Target, the sulfurtransferase TusD homolog from Paraphotobacterium marinum: MLIVKYLLIINKASYNSQRIISSLLFAEALLKKDHIIDKVFFYADATTIANKNIYYSSDETNFLEKWVKLSKNYKFELHLCHTAASKRGIVESNTDYLDTNFILSGLSVMSESLLMVDRVVQF

Starting nanobody, numbered sequentially along its chain: QVQLQESGGGLVQAGGSLRLSCAASGNPDSLLLMGWYRQAPGKEREFVAAIDWDDETAYADSVKGRFTISRDNAKNTVYLQMNSLKPEDTAVYYCASGGPTYWGQGTQVTVSS

Predicted structure:
């Protein structure tokens, strides 16, 4: 069986986004088939997923928790576009906002990661 | 679907300059992240420069200060201005959109001493 290494790019906000739901379902499915996620990058409004102060009511899916659990279970990193996160108030100096399981990264990290994978999927 | 066409390669003496162009056709949404990569004979393809949808740029350490990536959205074209060229810059240069998803055919850059 050919193992495929993926890089996932997500650019939708977590709340009320079908694309964020689709990204989680896609990630779970490929991992069940023993494929590999190299990294997940969150861009634009999707960077807000790393804000640990977002309120989720009891009947809402907490996308931060789901991504962190998946990342820990399958050993891949969650990356945020540094500029997009900063524009939304998510910065390293404010640890009350940024969940520590997310890494602030520049474009060079993503661009080099693109050479390391077989497939890129954008949500 | 996106088609990428590189141009502007050639032979140049060390210390010289070249400007590469990458014209994109097809779905303009695939131009959100554009980059230049290069491959020297017998070596793996390596990252050179990238520009994202907010015009933020990134460069490999080996080209910082010498190469400049830019974009003209009206022409769907990405440029790589290469100054102070060295023999070590000799490679086939590839334009890419979305990493391994869409590649151009490559343009040869040869820097003679």
């Amino acid at each position: 069986m050919l193992i495929v290494k993926y890089l996932l790019i997500i650019n939708k906000a977590s709340y009320n986004s079908q694309r964020i739901i689709s990204s989680l379902l896609f990630a779970e499915a490929l991992l069940k088939k023993d494929h590999i996620i190299d990294k997940v990058f969150f861009y634009a409004d999707a960077t807000t997923i790393a804000n640990k102060n977002i309120y989720y009511s009891s009947d809402e899916t907490n996308f931060l928790e789901k991504w962190v659990k998946l990342s820990k279970n399958y050993k891949f990193e969650l990356h945020l576009c540094h500029t997009a996160a900063s524009k939304r108030g998510i910065v390293e100096s404010n640890t009350d906002y940024l969940d520590t399981n997310f890494i602030l990264s520049g474009l060079s990290v993503m661009s080099e990661s693109l050479l390391m994978v077989d497939r890129v999927v954008q949500f | 679907q996106v088609q990428l066409q590189e141009s502007g390669g050639g032979l140049v003496q060390a210390g010289g300059s070249l400007r590469l162009s990458c014209a994109a056709s097809g779905n303009p949404d695939s131009l959100l992240l554009m980059g230049w990569y290069r491959q020297a004979p017998g070596k793996e393809r390596e990252f050179v420069a990238a520009i994202d949808w907010d015009d933020e740029t990134a460069y490999a350490d080996s080209v910082k200060g010498r190469f400049t990536i830019s974009r003209d959205n009206a022409k769907n074209t990405v440029y790589l201005q290469m100054n102070s060229l060295k023999p070590e810059d000799t490679a086939v240069y590839y334009c890419a959109s979305g990493g391994p998803t869409y590649w151009g055919q490559g343009t040869q850059v040869t820097v003679s001493s």

The site centered on a helical stretch of the target, from L107 to L115. Target L107 was surrounded by binder L33 from CDR1 and A50, D52 and A58 from CDR2. The binder's framework residues Y37, R45, F47 and W103 lay along the helix, while its loops reached target Y43, T83 and V120. All structures and binding effects here are model predictions, and experiments might show otherwise.

## Step 1: positions 32 and 58

The predicted outcome of L32→Q/A58→K, relative to the starting design as parent, was a large loss. Binder L32 had only grazed target Q122, whereas A58 rested against L107 and S108. The variant had no reliable pose. A long, charged lysine may not have fitted the alanine's space.

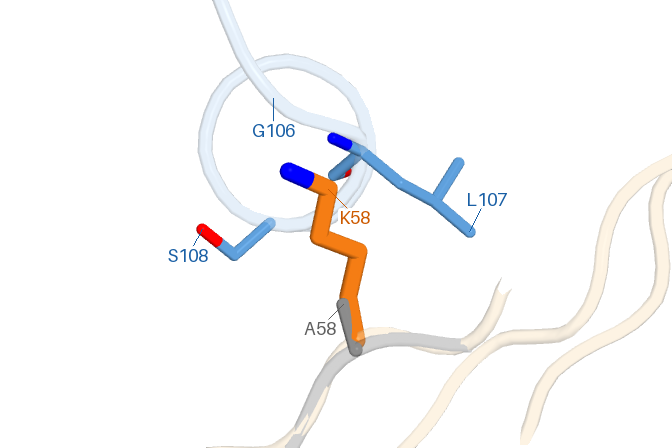
A58→K laid onto the parent's pose near target G106, L107 and S108, with the old side chain gray, the new one orange and target residues blue. The close-ups each come from a single predicted structure, whose polar contacts are dashed; the discussion ignores those that don't recur across predictions.

## Step 2: positions 50 and 52

With A50→T/D52→L installed, the nanobody was predicted to be a far inferior binder. Both original CDR2 residues touched target L107, and the variant could not be placed with confidence. Adding nonpolar bulk beside a leucine was evidently not enough.

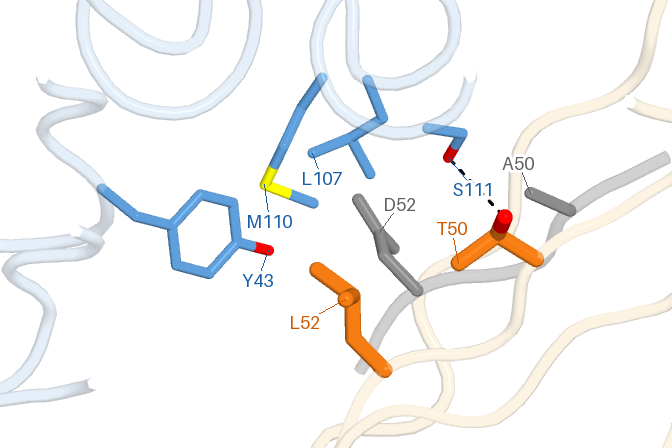
A50→T and D52→L near target Y43, L107, M110 and S111.

## Step 3: positions 56 and 58

E56→F/A58→I was predicted to reduce affinity sharply. Binder E56 had hydrogen-bonded to target T83, which phenylalanine's side chain cannot do, and isoleucine added bulk where A58 met the helix. Either could explain why no dependable pose emerged.

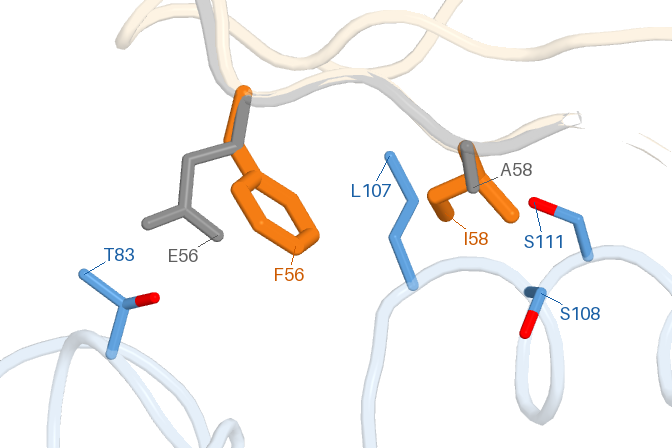
E56→F and A58→I laid onto the parent's pose near target T83, L107, S108 and S111.

## Step 4: position 33

Carrying L33→E alone, the nanobody was expected to bind much less strongly. The CDR1 leucine had packed against target L107 and M110, and the variant's placement was uncertain. Burying a carboxylate between these nonpolar side chains would probably cost hydration with little in return.

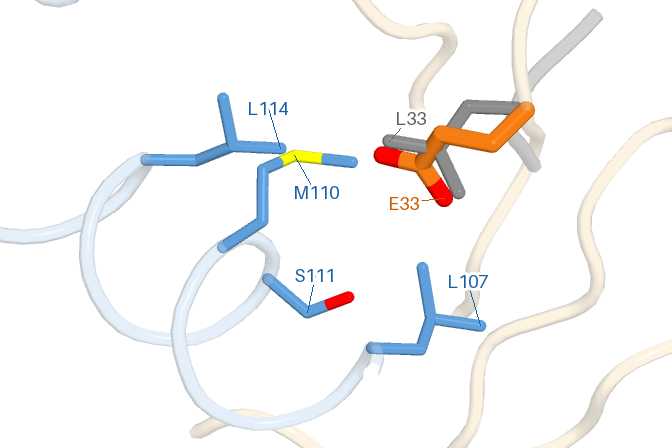
L33→E near target L107, M110, S111 and L114.

## Step 5: positions 52 and 101

For D52→Q/T101→R, the computed outcome was a loss. Binder D52 had contacted target L107, while T101 in CDR3 only brushed V120. Both replacements were longer and altered the charge, but without a credible pose their effects could not be separated.

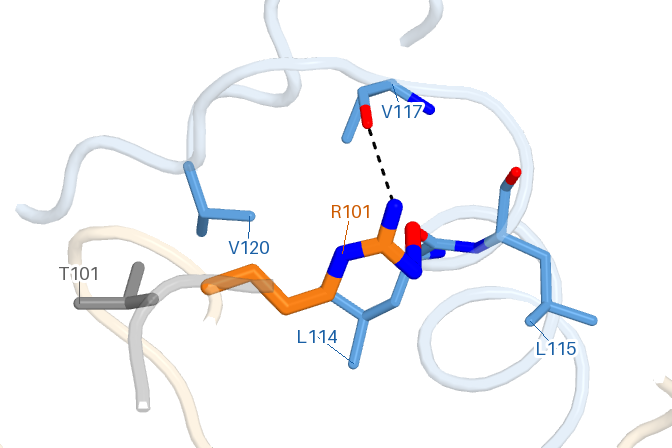
T101→R near target L114, L115, V117 and V120.

## Step 6: positions 57 and 99

T57→F/G99→H gave a binder predicted to be about equivalent to the parent. Position 57 remained marginal to target L107. Where G99 had skimmed L114, histidine packed against V121 and Q122 and hydrogen-bonded to the Q122 backbone, and binder W53 gained contact with N11. These additions brought no clear benefit, and the parent was retained.

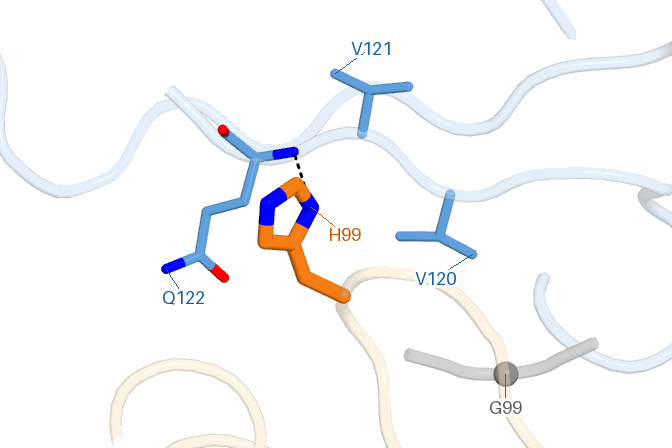
G99→H near target V120, V121 and Q122, with the parent laid onto the new pose.

## Step 7: positions 56 and 58

E56→A/A58→N was predicted to lower affinity greatly, and yielded no trustworthy pose. As in step 3, the group that hydrogen-bonded to target T83 was removed while position 58 grew beside L107 and S108, so the same two explanations remained.

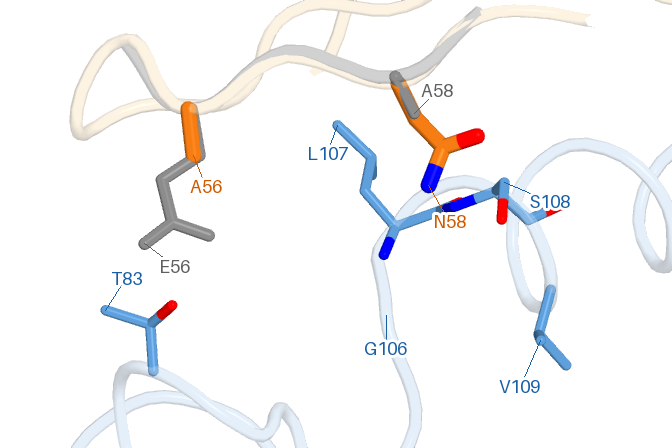
E56→A and A58→N laid onto the parent's pose near target T83 and G106 to V109.

## Step 8: positions 52 and 54

After D52→N/D54→E, the nanobody was modelled as binding far less strongly, with no settled pose. Binder D52 had lain against target L107, and D54 at the edge of K87. Asparagine removed a charge and glutamate added only a methylene, suggesting that CDR2 was sensitive even to conservative mutations.

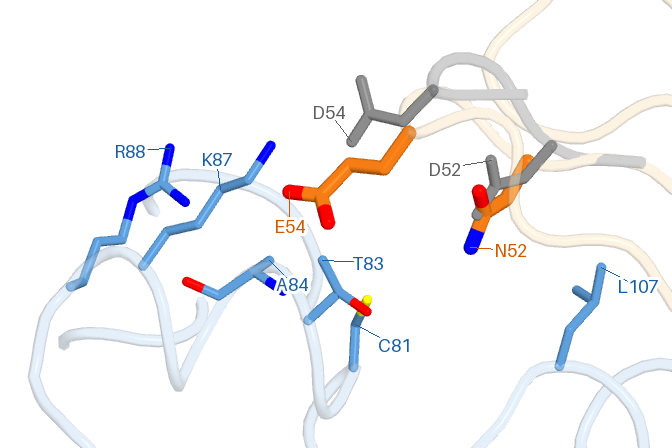
D52→N and D54→E near target C81, T83, A84, K87, R88 and L107.

## Step 9: positions 33 and 52

The predicted result of L33→V/D52→E was a heavy loss. Both original residues touched target L107, and L33 also met M110. One side chain shrank and the other lengthened, and the lack of a reliable pose left the cause open.

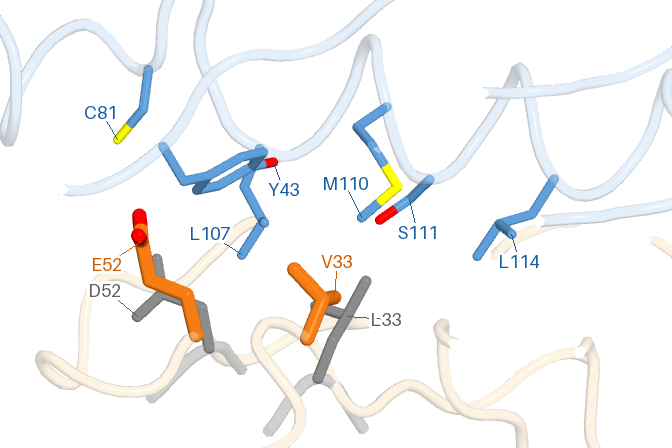
L33→V and D52→E near target Y43, C81, L107, M110, S111 and L114.

## Step 10: positions 52 and 101

With D52→E/T101→S, the nanobody was again predicted to be a much poorer binder, and its position was unresolved. Since T101 had hardly reached target V120, suspicion fell on D52→E, shared with step 9. The space beside L107 may have required aspartate's length as well as its charge.

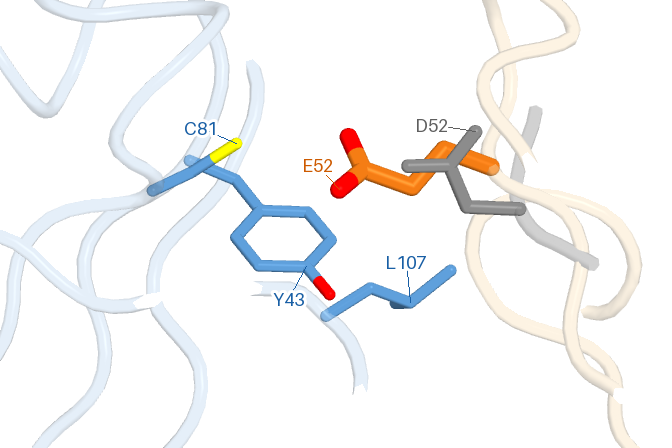
D52→E near target Y43, C81 and L107.

## Step 11: positions 53 and 100

W53→L/P100→T was predicted to enhance affinity. Binder W53 had packed on target Y43, whereas leucine made no lasting contact, and threonine only grazed the V120 that proline had rested on. These reduced contacts did not explain the gain. The variant became the parent.

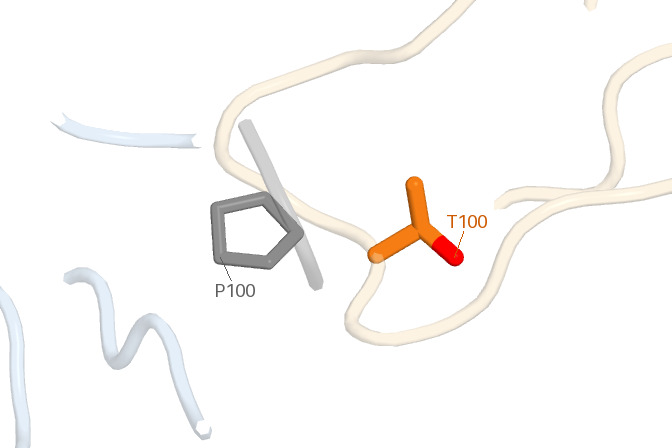
P100→T with the earlier parent laid onto the new pose, and no target residue close enough to be drawn.

## Step 12: positions 57 and 58

Mutated by T57→A/A58→I, the new parent was expected to bind much more weakly, and no convincing pose was found. Position 57 was peripheral and had accepted phenylalanine in step 6, so crowding by isoleucine against target L107 and S108 was the likelier cause.

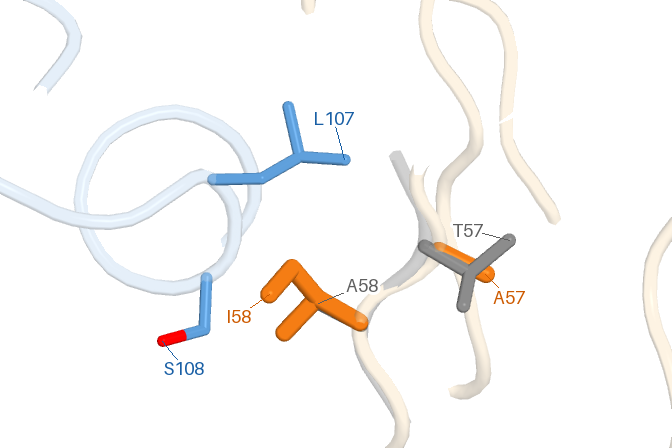
T57→A and A58→I laid onto the parent's pose near target L107 and S108.

## Step 13: positions 54 and 98

For D54→S/G98→K, the modelled outcome was a loss. In this parent, binder D54 formed a salt bridge with target K87, which serine could not maintain. In CDR3, where glycine had barely met the target, lysine packed on I9 and hydrogen-bonded to N11. However, binder L32 lost contact with N11 and Y43, and D29 lost its salt bridge to K12. The lost interactions may have outweighed the new ones.

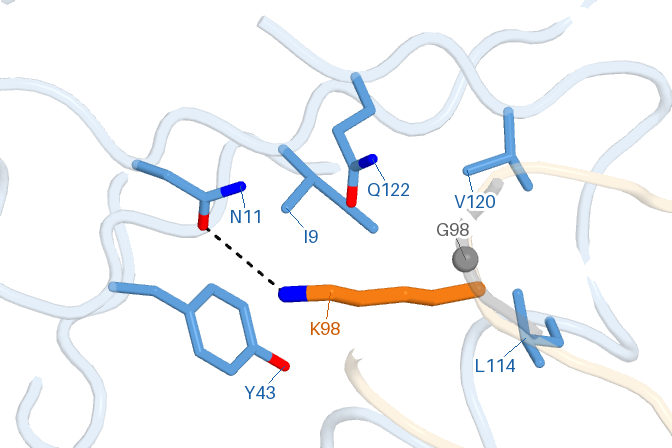
G98→K near target I9, N11, Y43, L114, V120 and Q122.

## Step 14: positions 33 and 53

L33→I/L53→I produced a binder predicted to be roughly equivalent, so the parent stood. Isoleucine 33 kept the nonpolar contacts with target L107 and M110 and added Y43, while position 53 still had no steady partner. The salt bridge from binder D29 to target K12 disappeared without evident cost.

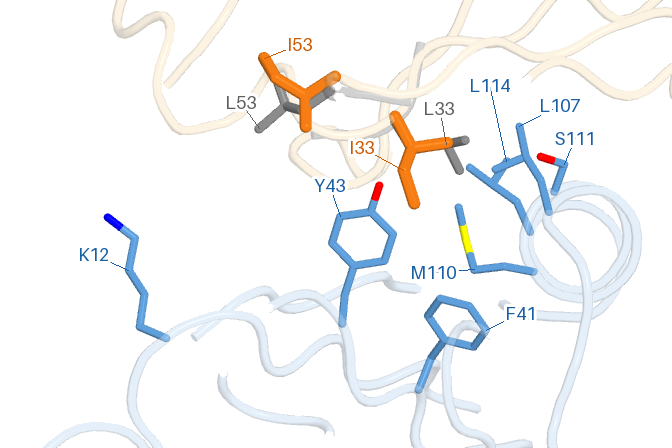
L33→I and L53→I near target K12, F41, Y43, L107, M110, S111 and L114.

## Step 15: positions 53 and 58

L53→T/A58→F was predicted to reduce affinity severely, leaving the pose undetermined. Binder L53 had no steady contact to lose, so the aromatic ring at 58 was the more plausible culprit, again suggesting little room against target L107 and S108.

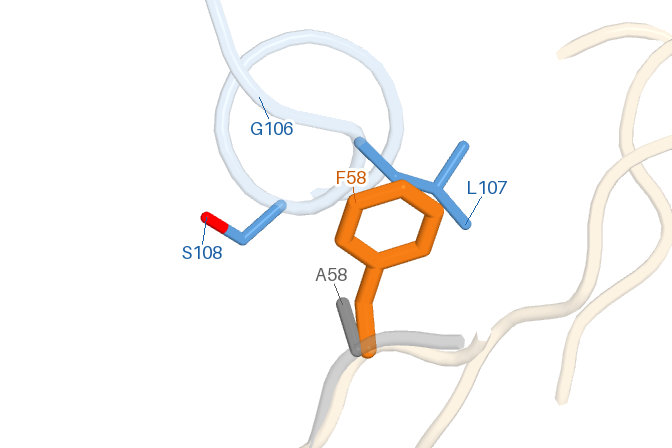
A58→F laid onto the parent's pose near target G106, L107 and S108.

## Step 16: positions 33 and 98

With L33→V/G98→I, the nanobody was predicted to bind more strongly. Valine preserved the contacts with target L107 and M110. Glycine 98 had only skirted I9, V120 and Q122, but isoleucine packed on M110, S111 and L114. Binder W103 also reached L114, although the D29 salt bridge was lost. Fuller nonpolar coverage of the helix probably helped, though neither mutation was tested alone. This variant became the parent, and its tolerance of valine further implicated D52→E in step 9.

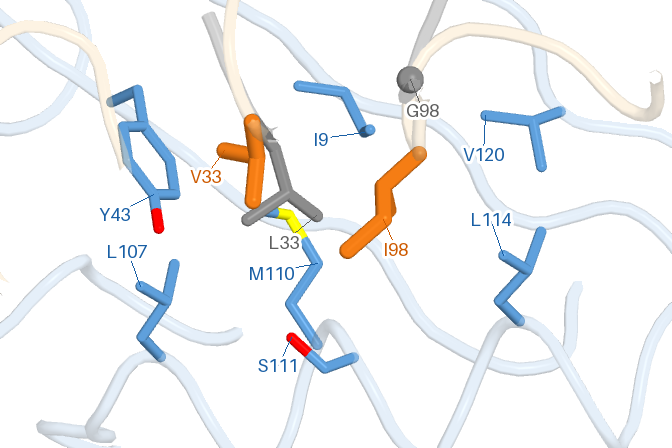
L33→V and G98→I near target I9, Y43, L107, M110, S111, L114 and V120.

## Step 17: positions 33 and 99

The computed outcome of V33→A/G99→E was essentially a wash. Alanine barely reached target L107 and M110, and binder F47 lost contact with S108, while glutamate packed on Q122, which glycine had only brushed. These changes may have offset each other. The parent was kept.

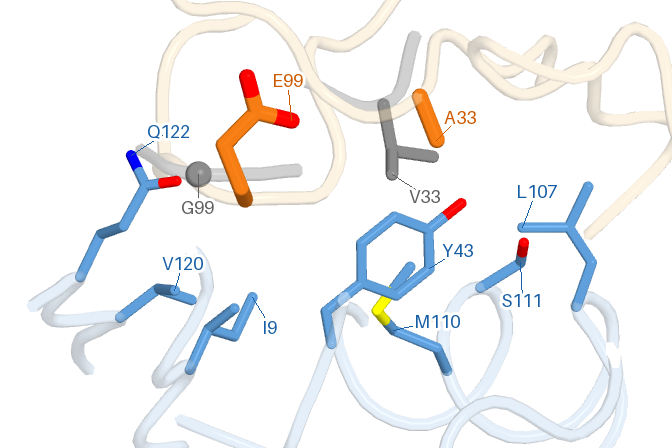
V33→A and G99→E near target I9, Y43, L107, M110, S111, V120 and Q122.

## Step 18: position 100

With T100→P restoring the original residue, the nanobody was predicted to be a superior binder, and the mutation was kept. Threonine had grazed target L114 and V120, and proline merely grazed Q122, while binder I98 lost contact with S111 and T101 with V120. Contacts did not account for the gain, but proline may have stiffened CDR3. This also hinted that W53→L had driven step 11, albeit in a different background.

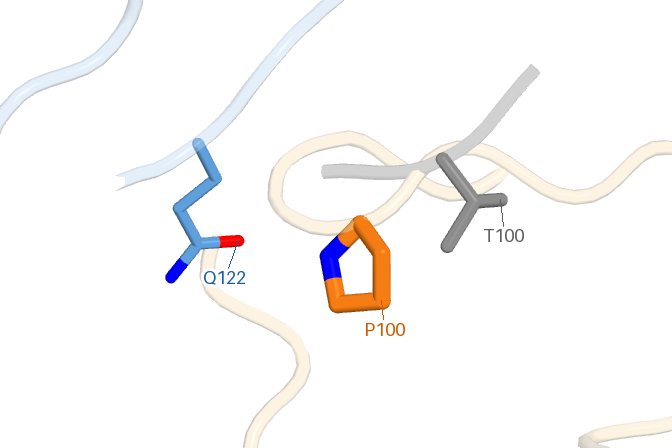
T100→P near target Q122, with the parent laid onto the new pose.

## The final design and its target

The best design carried L33→V/W53→L/G98→I: QVQLQESGGGLVQAGGSLRLSCAASGNPDSLLVMGWYRQAPGKEREFVAAIDLDDETAYADSVKGRFTISRDNAKNTVYLQMNSLKPEDTAVYYCASIGPTYWGQGTQVTVSS

It was predicted to bind far better than the starting nanobody, with moderate confidence in the modelled interface.

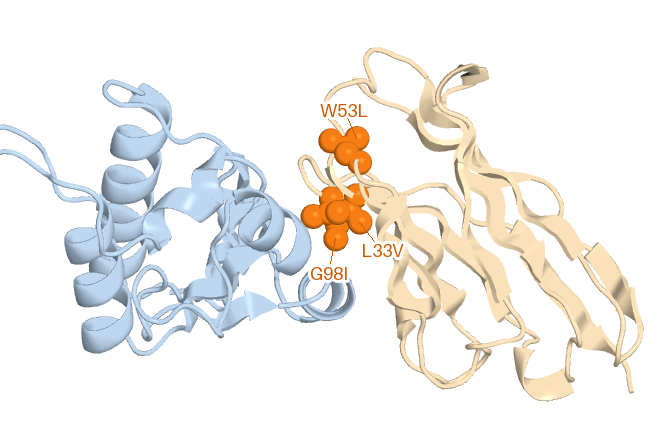
The final complex, with the target pale blue, the binder pale orange and side chains differing from the start as orange spheres.

The predictions favored nonpolar coverage of the target helix: binder V33, A50 and A58 at L107, and I98 at M110 and L114. The framework, never mutated, completed this surface, with F47 on S108, S111 and E112, R45 and W103 on L115, and Y37 hydrogen-bonded to the S111 backbone. Position 33 accepted several aliphatic side chains, but not glutamate. Proline was preferred to threonine at 100, while 53, 57 and 99 tolerated some variation.

The predictions also favored keeping the acidic residues of CDR2. In the final model, binder D52 hydrogen-bonded to target Y43, D54 formed a salt bridge with K87, and E56 rested on T83. Every variant that replaced one of these or enlarged A58 fared worse, although each carried a second mutation. The changes to avoid were therefore a charge at 33, anything larger than alanine at 58, and even conservative substitutes for D52.